Engineer: Which surface of the target does this binder cover?

Analyst: Mainly one face of a helix, along with a few nearby loop residues. The target is an HTH MarR-type domain-containing protein from Paracoccaceae, and the binder is a nanobody. Every structure and effect we discuss is computed, and none has been confirmed by experiment.

Engineer: Here is the target sequence: MNDFELTEDQVLDLRRSFMRIVRIFMISERRFPVAGRNARYSPHDFHTLGYLAEHKAARAGEIGRFLEIAPTTMTGVIDRMEAADLIERQPDEADARATRLTLTETGWAMHASILNQDILNVSAMLGALEPDEQEVFNEMITRIANRIESLL

And here is the starting nanobody: QVQLVESGGGLAQAGGSLRLSCAASGRSVSDYVMAWFRQPPGKEREFVAAGFPVPGITYYADSVKGRFTISRDNAKNTVYLQMNSLKPEDTAVYYCAALDPDISGGDLPKGYWGQGTQVTVSS

Here is the predicted structure of the unmutated complex.
């Protein structure tokens, strides 16, 4: 049963257009610098930066649970990002026996650069629209995002 | 390279206002994400506000939203942080940063930071 009024062909065209837009964001993520010659970019690196930027500091377990990844995968993310000087270990303010991860100055610069690229991508998308269309688009995409997130 | 010098810090009363300035030299502030960070006594450095190269795009930490305003004057190559309705919790060393927005070429982006200016808000 379809929850929409569009034809099947229109839905497939919408899917194709949406995937082209998603690809632009994925290309931006792949520009994330490699830490050393043998290091590899991971989507988890990007999300760890964002988490720490938002929460100031966190333990590895907190980040791993948020990302829903295995502890061994999280350890690999941390080791790679620490080696790239993006994060560092700090004593926990509330418990000096605990260790928390924070962004370095380079980590903050990296996060800002990634966010700036996202803003440029969004600006390019909006530039394809007339000003009144931009407002409608923003309202519609926000409503869609909110509905989809409520299903998680 | 960019050199940043903060000024305008000092002592304020709760409910008062201060305006911080960040004078840049070497490169134009229009080329960077210009940001303010702060470090409260005994705590980690935390984000306060950012202005992006795309005109009109600004971001604020929830704790300062509606009270603080970041702005820039490209002719003076200077970035400002207008701080209104100050609270004792705003007491910190405030740092200006110029964060390189371009991650092309595989190199880690650079951040340039000032030495900081002390803001103290008494109750």
């Amino acid at each position: 049963m379809n929850d929409f009024e569009l034809t099947e062909d229109q839905v497939l065209d919408l899917r194709r257009s949406f995937m082209r837009i998603v690809r632009i964001f994925m290309i931006s993520e792949r520009r994330f610098p490699v830490a050393g010659r043998n290091a590899r970019y991971s989507p988890h690196d990007f999300h760890t930066l964002g988490y720490l930027a938002e929460h100031k500091a966190a333990r590895a377990g907190e980040i791993g649970r948020f990302l829903e990844i295995a502890p061994t995968t999280m350890t690999g993310v941390i080791d790679r990002m620490e080696a790239a000087d993006l994060i560092e270990r700090q004593p926990d303010e509330a418990d000096a026996r605990a260790t928390r991860l924070t962004l370095t100055e380079t980590g903050w610069a990296m996060h800002a650069s990634i966010l700036n690229q996202d803003i440029l991508n969004v600006s390019a998308m909006l530039g394809a629209l007339e000003p009144d269309e931009q407002e409608v688009f923003n309202e519609m995409i926000t409503r869609i995002a909110n509905r989809i997130e409520s299903l998680l | 390279q960019v050199q940043l010098v903060e000024s305008g810090g000092g002592l304020a009363q709760a409910g008062g206002s201060l305006r911080l300035s960040c004078a840049a030299s070497g490169r134009s502030v229009s080329d960077y994400v210009m940001a303010w960070f702060r470090q409260p006594p005994g705590k980690e450095r935390e984000f306060v506000a950012a202005g992006f190269p795309v005109p009109g795009i600004t971001y604020y930490a929830d704790s300062v939203k509606g009270r603080f305003t970041i702005s820039r004057d490209n002719a003076k190559n200077t970035v400002y942080l207008q701080m209104n309705s100050l609270k004792p919790e705003d007491t910190a060393v405030y740092y200006c940063a110029a964060l390189d927005p371009d991650i092309s070429g595989g190199d880690l982006p650079k951040g340039y930071w000032g030495q900081g200016t002390q803001v103290t808000v008494s109750s």

Numbering runs sequentially along each chain, with no antibody scheme. How do the two meet?

Analyst: The target helix presents residues from Glu105 to Ile119. The binder's framework meets the Glu105 and Trp108 end, CDR1 and CDR3 cover the middle, and CDR2 reaches Ile119. Each step is compared with the current lead, which for now is the starting design.

Engineer: The first edit is proline 109 to alanine, in CDR3. A colleague thinks it binds more poorly. Is that true?

Analyst: The prediction agrees with your colleague, so the edit is dropped. The binder's Pro109 rests against target Ala109, Met110 and Ser113, while alanine reaches only the first two. Proline also restricts the backbone, so losing its ring may loosen the loop.

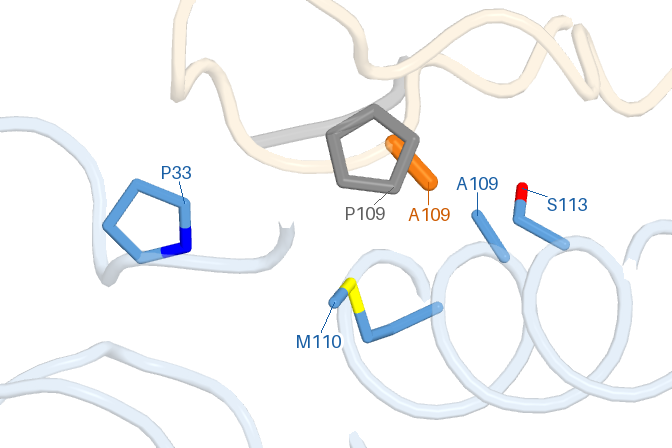
Proline 109 to alanine near target Ala109, Met110 and Ser113, with the old side chain gray, the new one orange and target residues blue. These views use one predicted model apiece and draw its polar contacts as dashes; a bond that most other predictions lack is treated as absent in the text.

Engineer: Suppose I'm considering ordering phenylalanine 52 to tyrosine, in CDR2. Better or worse?

Analyst: Far worse, by the prediction. Phe52 lies against target Leu115, Asn116 and Ile119. Tyrosine keeps Leu115, meets Ala112 and forms a hydrogen bond with His111, but gives up Asn116 and Ile119. The whole pose shifts, and despite some new contacts elsewhere, the salt bridge from binder Glu46 to target Lys56 breaks. I infer that the original site has no comfortable place for the hydroxyl.

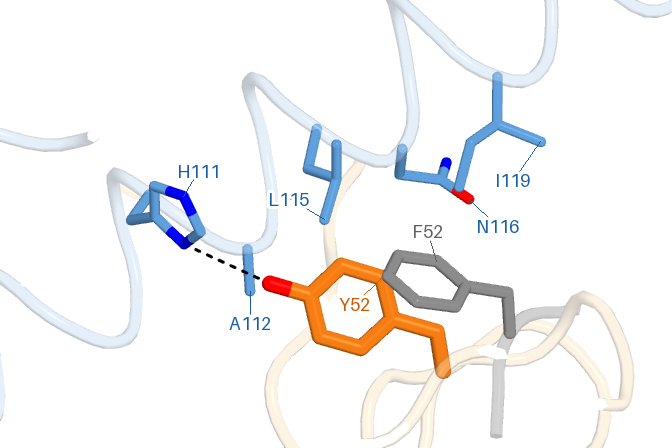
Phenylalanine 52 to tyrosine, with target His111, Ala112, Leu115, Asn116 and Ile119.

Engineer: If we changed leucine 99 to arginine, in CDR3, would binding suffer?

Analyst: Yes, it is predicted to suffer badly, and the variant has no reliable docked arrangement. Leu99 covers target Ala109 and Ala112. Their methyl groups offer nothing to offset a buried charge, which is a likely reason arginine fares poorly.

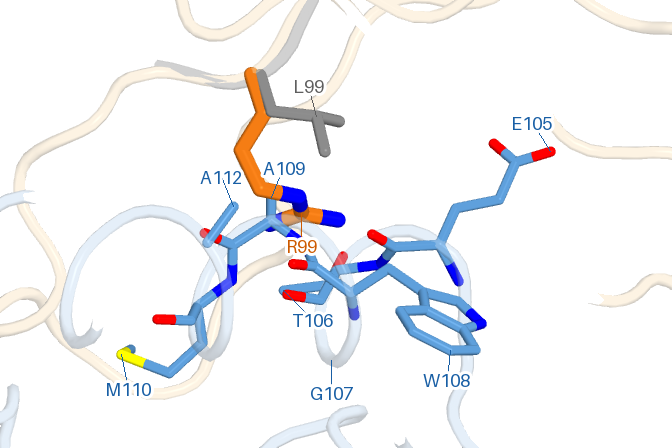
Leucine 99 to arginine, laid onto the earlier design's pose, with target Trp108, Ala109 and Ala112.

Engineer: Predict what glycine 111 to serine, also in CDR3, does to target engagement.

Analyst: Stronger engagement is expected, and this becomes the current lead. Gly111 only grazes target Ala109, and serine brushes Glu105 and Thr106 as well. Elsewhere, binder Ile103 gains target Phe32, while binder Pro109 loses target Ser113. These small changes don't clearly explain the gain. Serine is less flexible than glycine and may steady the loop.

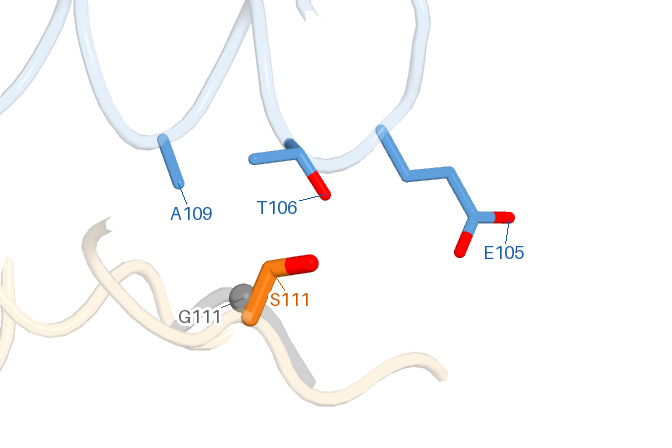
Glycine 111 to serine, with target Glu105, Thr106 and Ala109.

Engineer: With Ser111 carried forward, my colleague expects leucine 108 to phenylalanine, in CDR3, to weaken binding. Do you?

Analyst: No, predicted binding is comparable, so the current lead stays. Leu108 touches only target Thr106 in this design. The ring adds Pro33, Ala84, Leu86 and Met110, and binder Pro109 regains target Ser113. That mostly nonpolar patch seems to have room for an aromatic group, but more contact brings no clear benefit here.

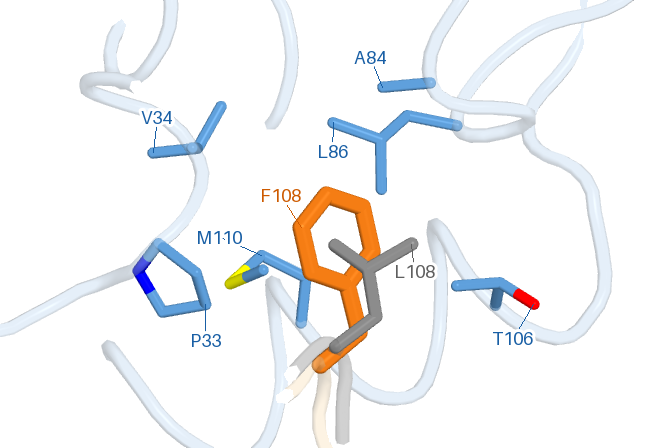
Leucine 108 to phenylalanine, with target Pro33, Ala84, Leu86, Thr106 and Met110.

Engineer: Would lysine 110 to tyrosine, in CDR3, be a better or worse one to order?

Analyst: Much worse in the modelling, which finds no convincing complex. Lys110 hardly reaches target Ala109, so direct contacts don't explain the loss. The edit removes a charge and adds a bulky ring, and either might disturb the loop's shape.

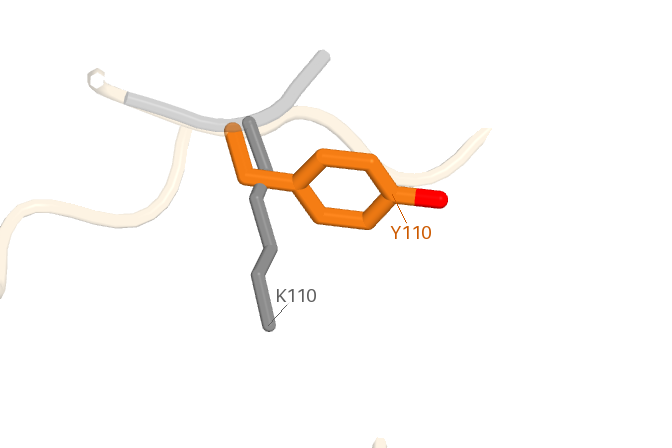
Lysine 110 to tyrosine, with no target residue close enough to be drawn.

Engineer: Would valine 54 to asparagine, in CDR2, hurt binding?

Analyst: No, it is expected to hold steady, and we keep valine. Val54 leans on target Ile119, whereas asparagine just skims Ile119 and Leu120. Since a polar replacement costs nothing obvious, this contact is probably peripheral.

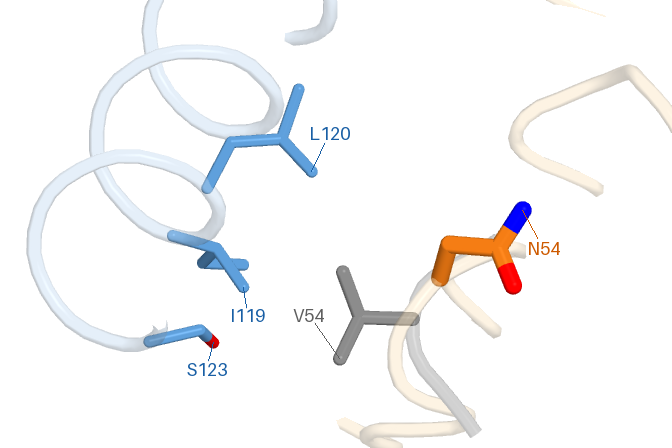
Valine 54 to asparagine, with target Ile119, Leu120 and Ser123.

Engineer: What do you predict for valine 33 to isoleucine, in CDR1?

Analyst: Probably weaker engagement, so the current lead is unchanged. Val33 sits against target Ala112 in this design, and isoleucine's extra carbon extends the contact to Asn116. Nothing in those contacts accounts for the drop.

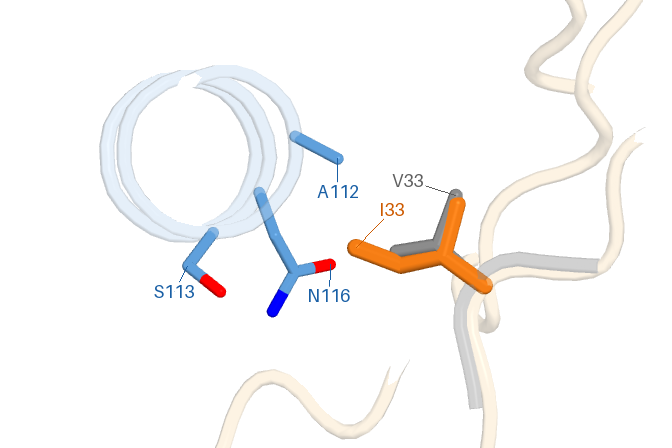
Valine 33 to isoleucine, with target Ala112, Ser113 and Asn116.

Engineer: This step combines phenylalanine 52 to tyrosine, aspartate 102 to glutamine and isoleucine 103 to glutamate. Is my colleague right to expect poorer binding?

Analyst: Yes, predicted binding is far poorer, with no dependable pose. In the current lead, Phe52 covers target Leu115, Asn116 and Ile119. In CDR3, Asp102 has no consistent partner, and Ile103 lies against target Arg31 and Phe32. Tyr52 is already very unfavorable alone in the starting design, so it may be enough to explain this. We can't separate out the other two edits.

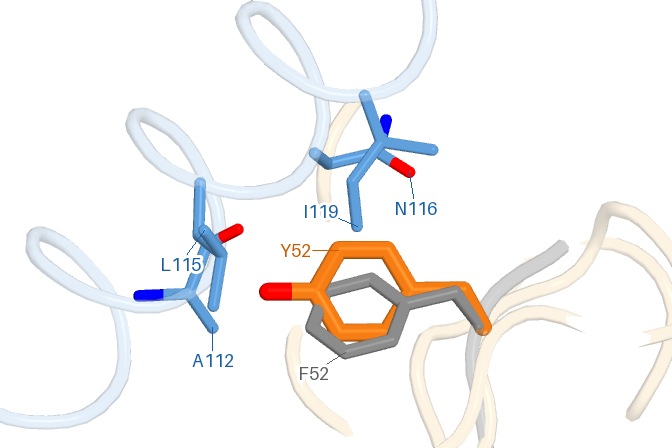
Phenylalanine 52 to tyrosine from the combined variant, laid onto the earlier design's pose, with target Ala112, Leu115, Asn116 and Ile119.

Engineer: How would an order for proline 101 to phenylalanine, in CDR3, compare with the current lead?

Analyst: Its computed binding is far worse. Both side chains touch target Ser113 and Asn116, but the surroundings change. Binder Val33 loses target Ala112, binder Ile103 loses target Arg31, and the backbone hydrogen bond between binder Asp100 and target Ser113 disappears. That suggests proline positions its neighbors.

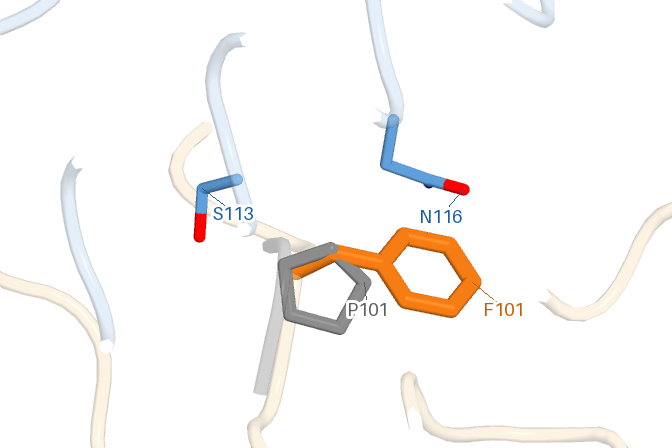
Proline 101 to phenylalanine, with target Ser113 and Asn116.

Engineer: And would binding suffer with proline 101 to asparagine?

Analyst: Yes, a large drop is predicted. Asparagine also keeps target Ser113 and Asn116, yet binder Val33 again loses target Ala112. A large nonpolar residue and a smaller polar one both do badly, so I suspect that proline's backbone constraint is what matters.

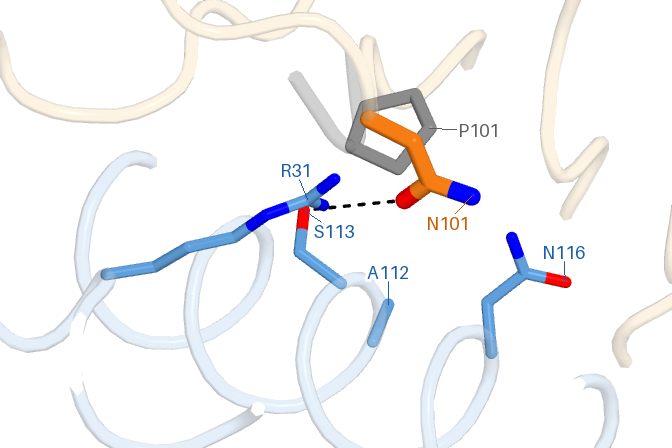
Proline 101 to asparagine, with target Arg31, Ala112, Ser113 and Asn116.

Engineer: What is your forecast for isoleucine 103 to valine?

Analyst: Probably no change in engagement, so isoleucine stays. Ile103 touches target Arg31 and Phe32, and the shorter valine keeps only Phe32. A branched nonpolar group against that ring seems sufficient, with the reach to Arg31 adding little.

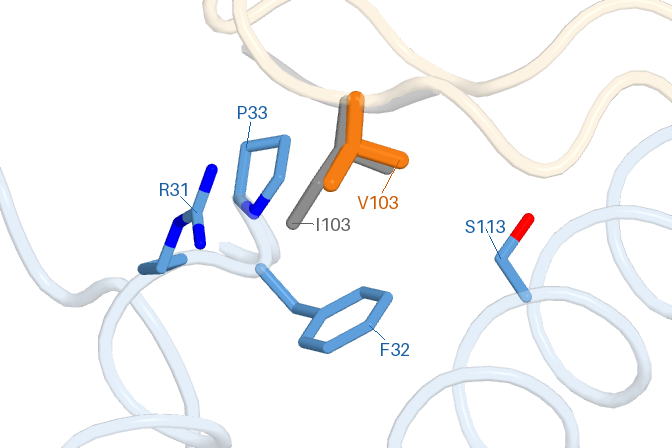
Isoleucine 103 to valine, with target Arg31, Phe32, Pro33 and Ser113.

Engineer: Now take phenylalanine 52 to alanine, valine 54 to tyrosine and proline 109 to valine together. My colleague says they bind more poorly. Your opinion?

Analyst: The prediction agrees, by a wide margin, and gives no trustworthy placement. Alanine removes the ring that covers target Leu115, Asn116 and Ile119. Tyrosine adds bulk where Val54 meets target Ile119, and valine replaces the proline against target Ala109 and Met110. Any of these could contribute, and this step can't tell us which does.

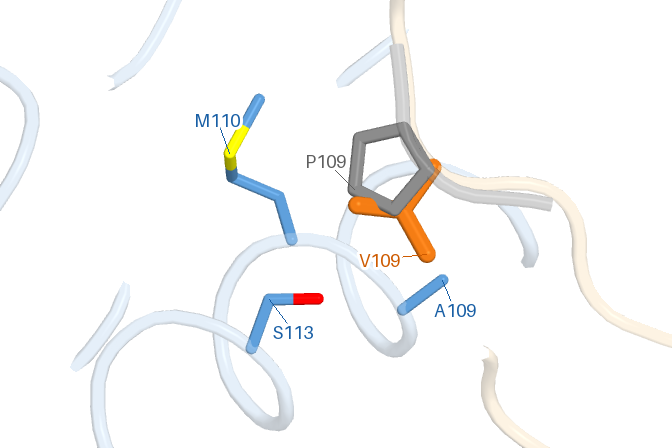
Proline 109 to valine from the combined variant, laid onto the earlier design's pose, with target Ala109, Met110 and Ser113.

Engineer: What about ordering proline 109 to methionine on its own?

Analyst: Binding is expected to fall sharply, and the complex can't be placed with confidence. Methionine is nonpolar, as the patch at target Ala109 and Met110 would seem to want, but it is long and flexible. With alanine also unfavorable, the likely need is for proline's compact, rigid shape.

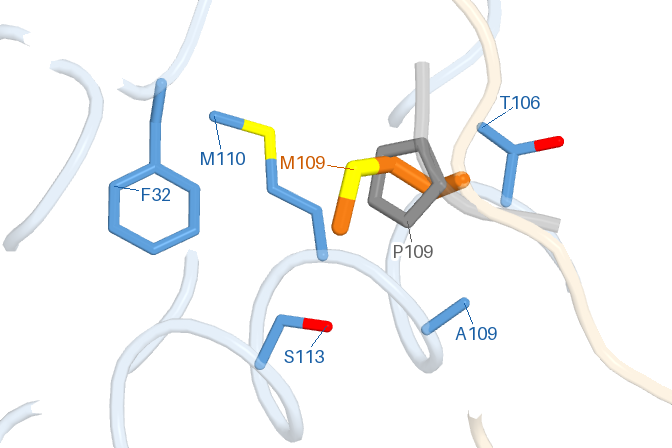
Proline 109 to methionine, with target Phe32, Thr106, Ala109, Met110 and Ser113.

Engineer: If we combined valine 33 to isoleucine, leucine 99 to phenylalanine and leucine 108 to phenylalanine, would binding suffer?

Analyst: No, predicted binding improves, and all three edits enter the current lead. Ile33 adds target Asn116 to its contact with Ala112. Phe99 keeps target Ala109 and Ala112 and gains Trp108. Phe108 spreads from target Thr106 to Pro33, Val34, Ala84, Leu86 and Met110, and binder Pro109 regains target Ser113.

Alone, Ile33 is predicted to be worse and Phe108 about neutral, while Phe99 never appears alone. The gain could come from Phe99 or from the three fitting together, so no single edit gets the credit.

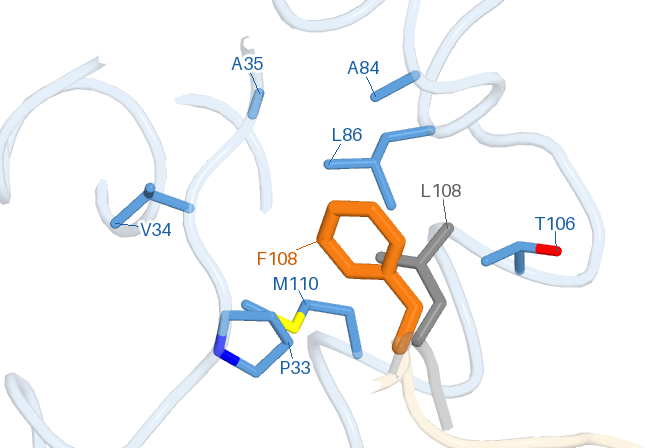
Leucine 108 to phenylalanine in the combined variant, with target Pro33, Val34, Ala84, Leu86, Thr106 and Met110.

Engineer: Which design comes out best overall?

Analyst: That last one, carrying Ile33, Phe99, Phe108 and Ser111. It is predicted to bind far better than the start, and its modelled interface is confident. Its sequence is: QVQLVESGGGLAQAGGSLRLSCAASGRSVSDYIMAWFRQPPGKEREFVAAGFPVPGITYYADSVKGRFTISRDNAKNTVYLQMNSLKPEDTAVYYCAAFDPDISGGDFPKSYWGQGTQVTVSS

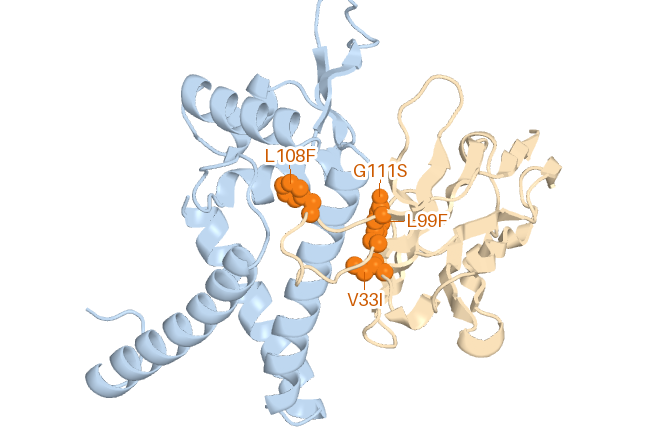
The whole final complex, with the target pale blue, the binder pale orange and the side chains that differ from the start as orange spheres.

Engineer: So what does this target want from a binder?

Analyst: The predictions favor nonpolar coverage of the helix. Keep binder Phe52 against target Leu115, Asn116 and Ile119, and an uncharged, nonpolar residue at binder position 99 over target Ala109 and Ala112. Phe99, Ile33 and Phe108 are favored as a set, with Phe108 reaching the patch around target Pro33 and Leu86. In CDR3, the predictions also favor Pro101, Pro109 and Ser111, probably for loop shape. Binder position 103 accepts isoleucine or valine, and position 54 accepts valine or asparagine.

The framework supplies Phe37 and Phe47 against target Trp108, plus salt bridges from Arg45 to target Glu105 and from Glu46 to target Lys56. It also leaves binder Glu44 near the like-charged target Glu93, though no step tests these positions.

The predictions argue against tyrosine at binder positions 52 or 110, arginine at 99, and replacing either of those CDR3 prolines. They also warn against judging an edit by added contact alone.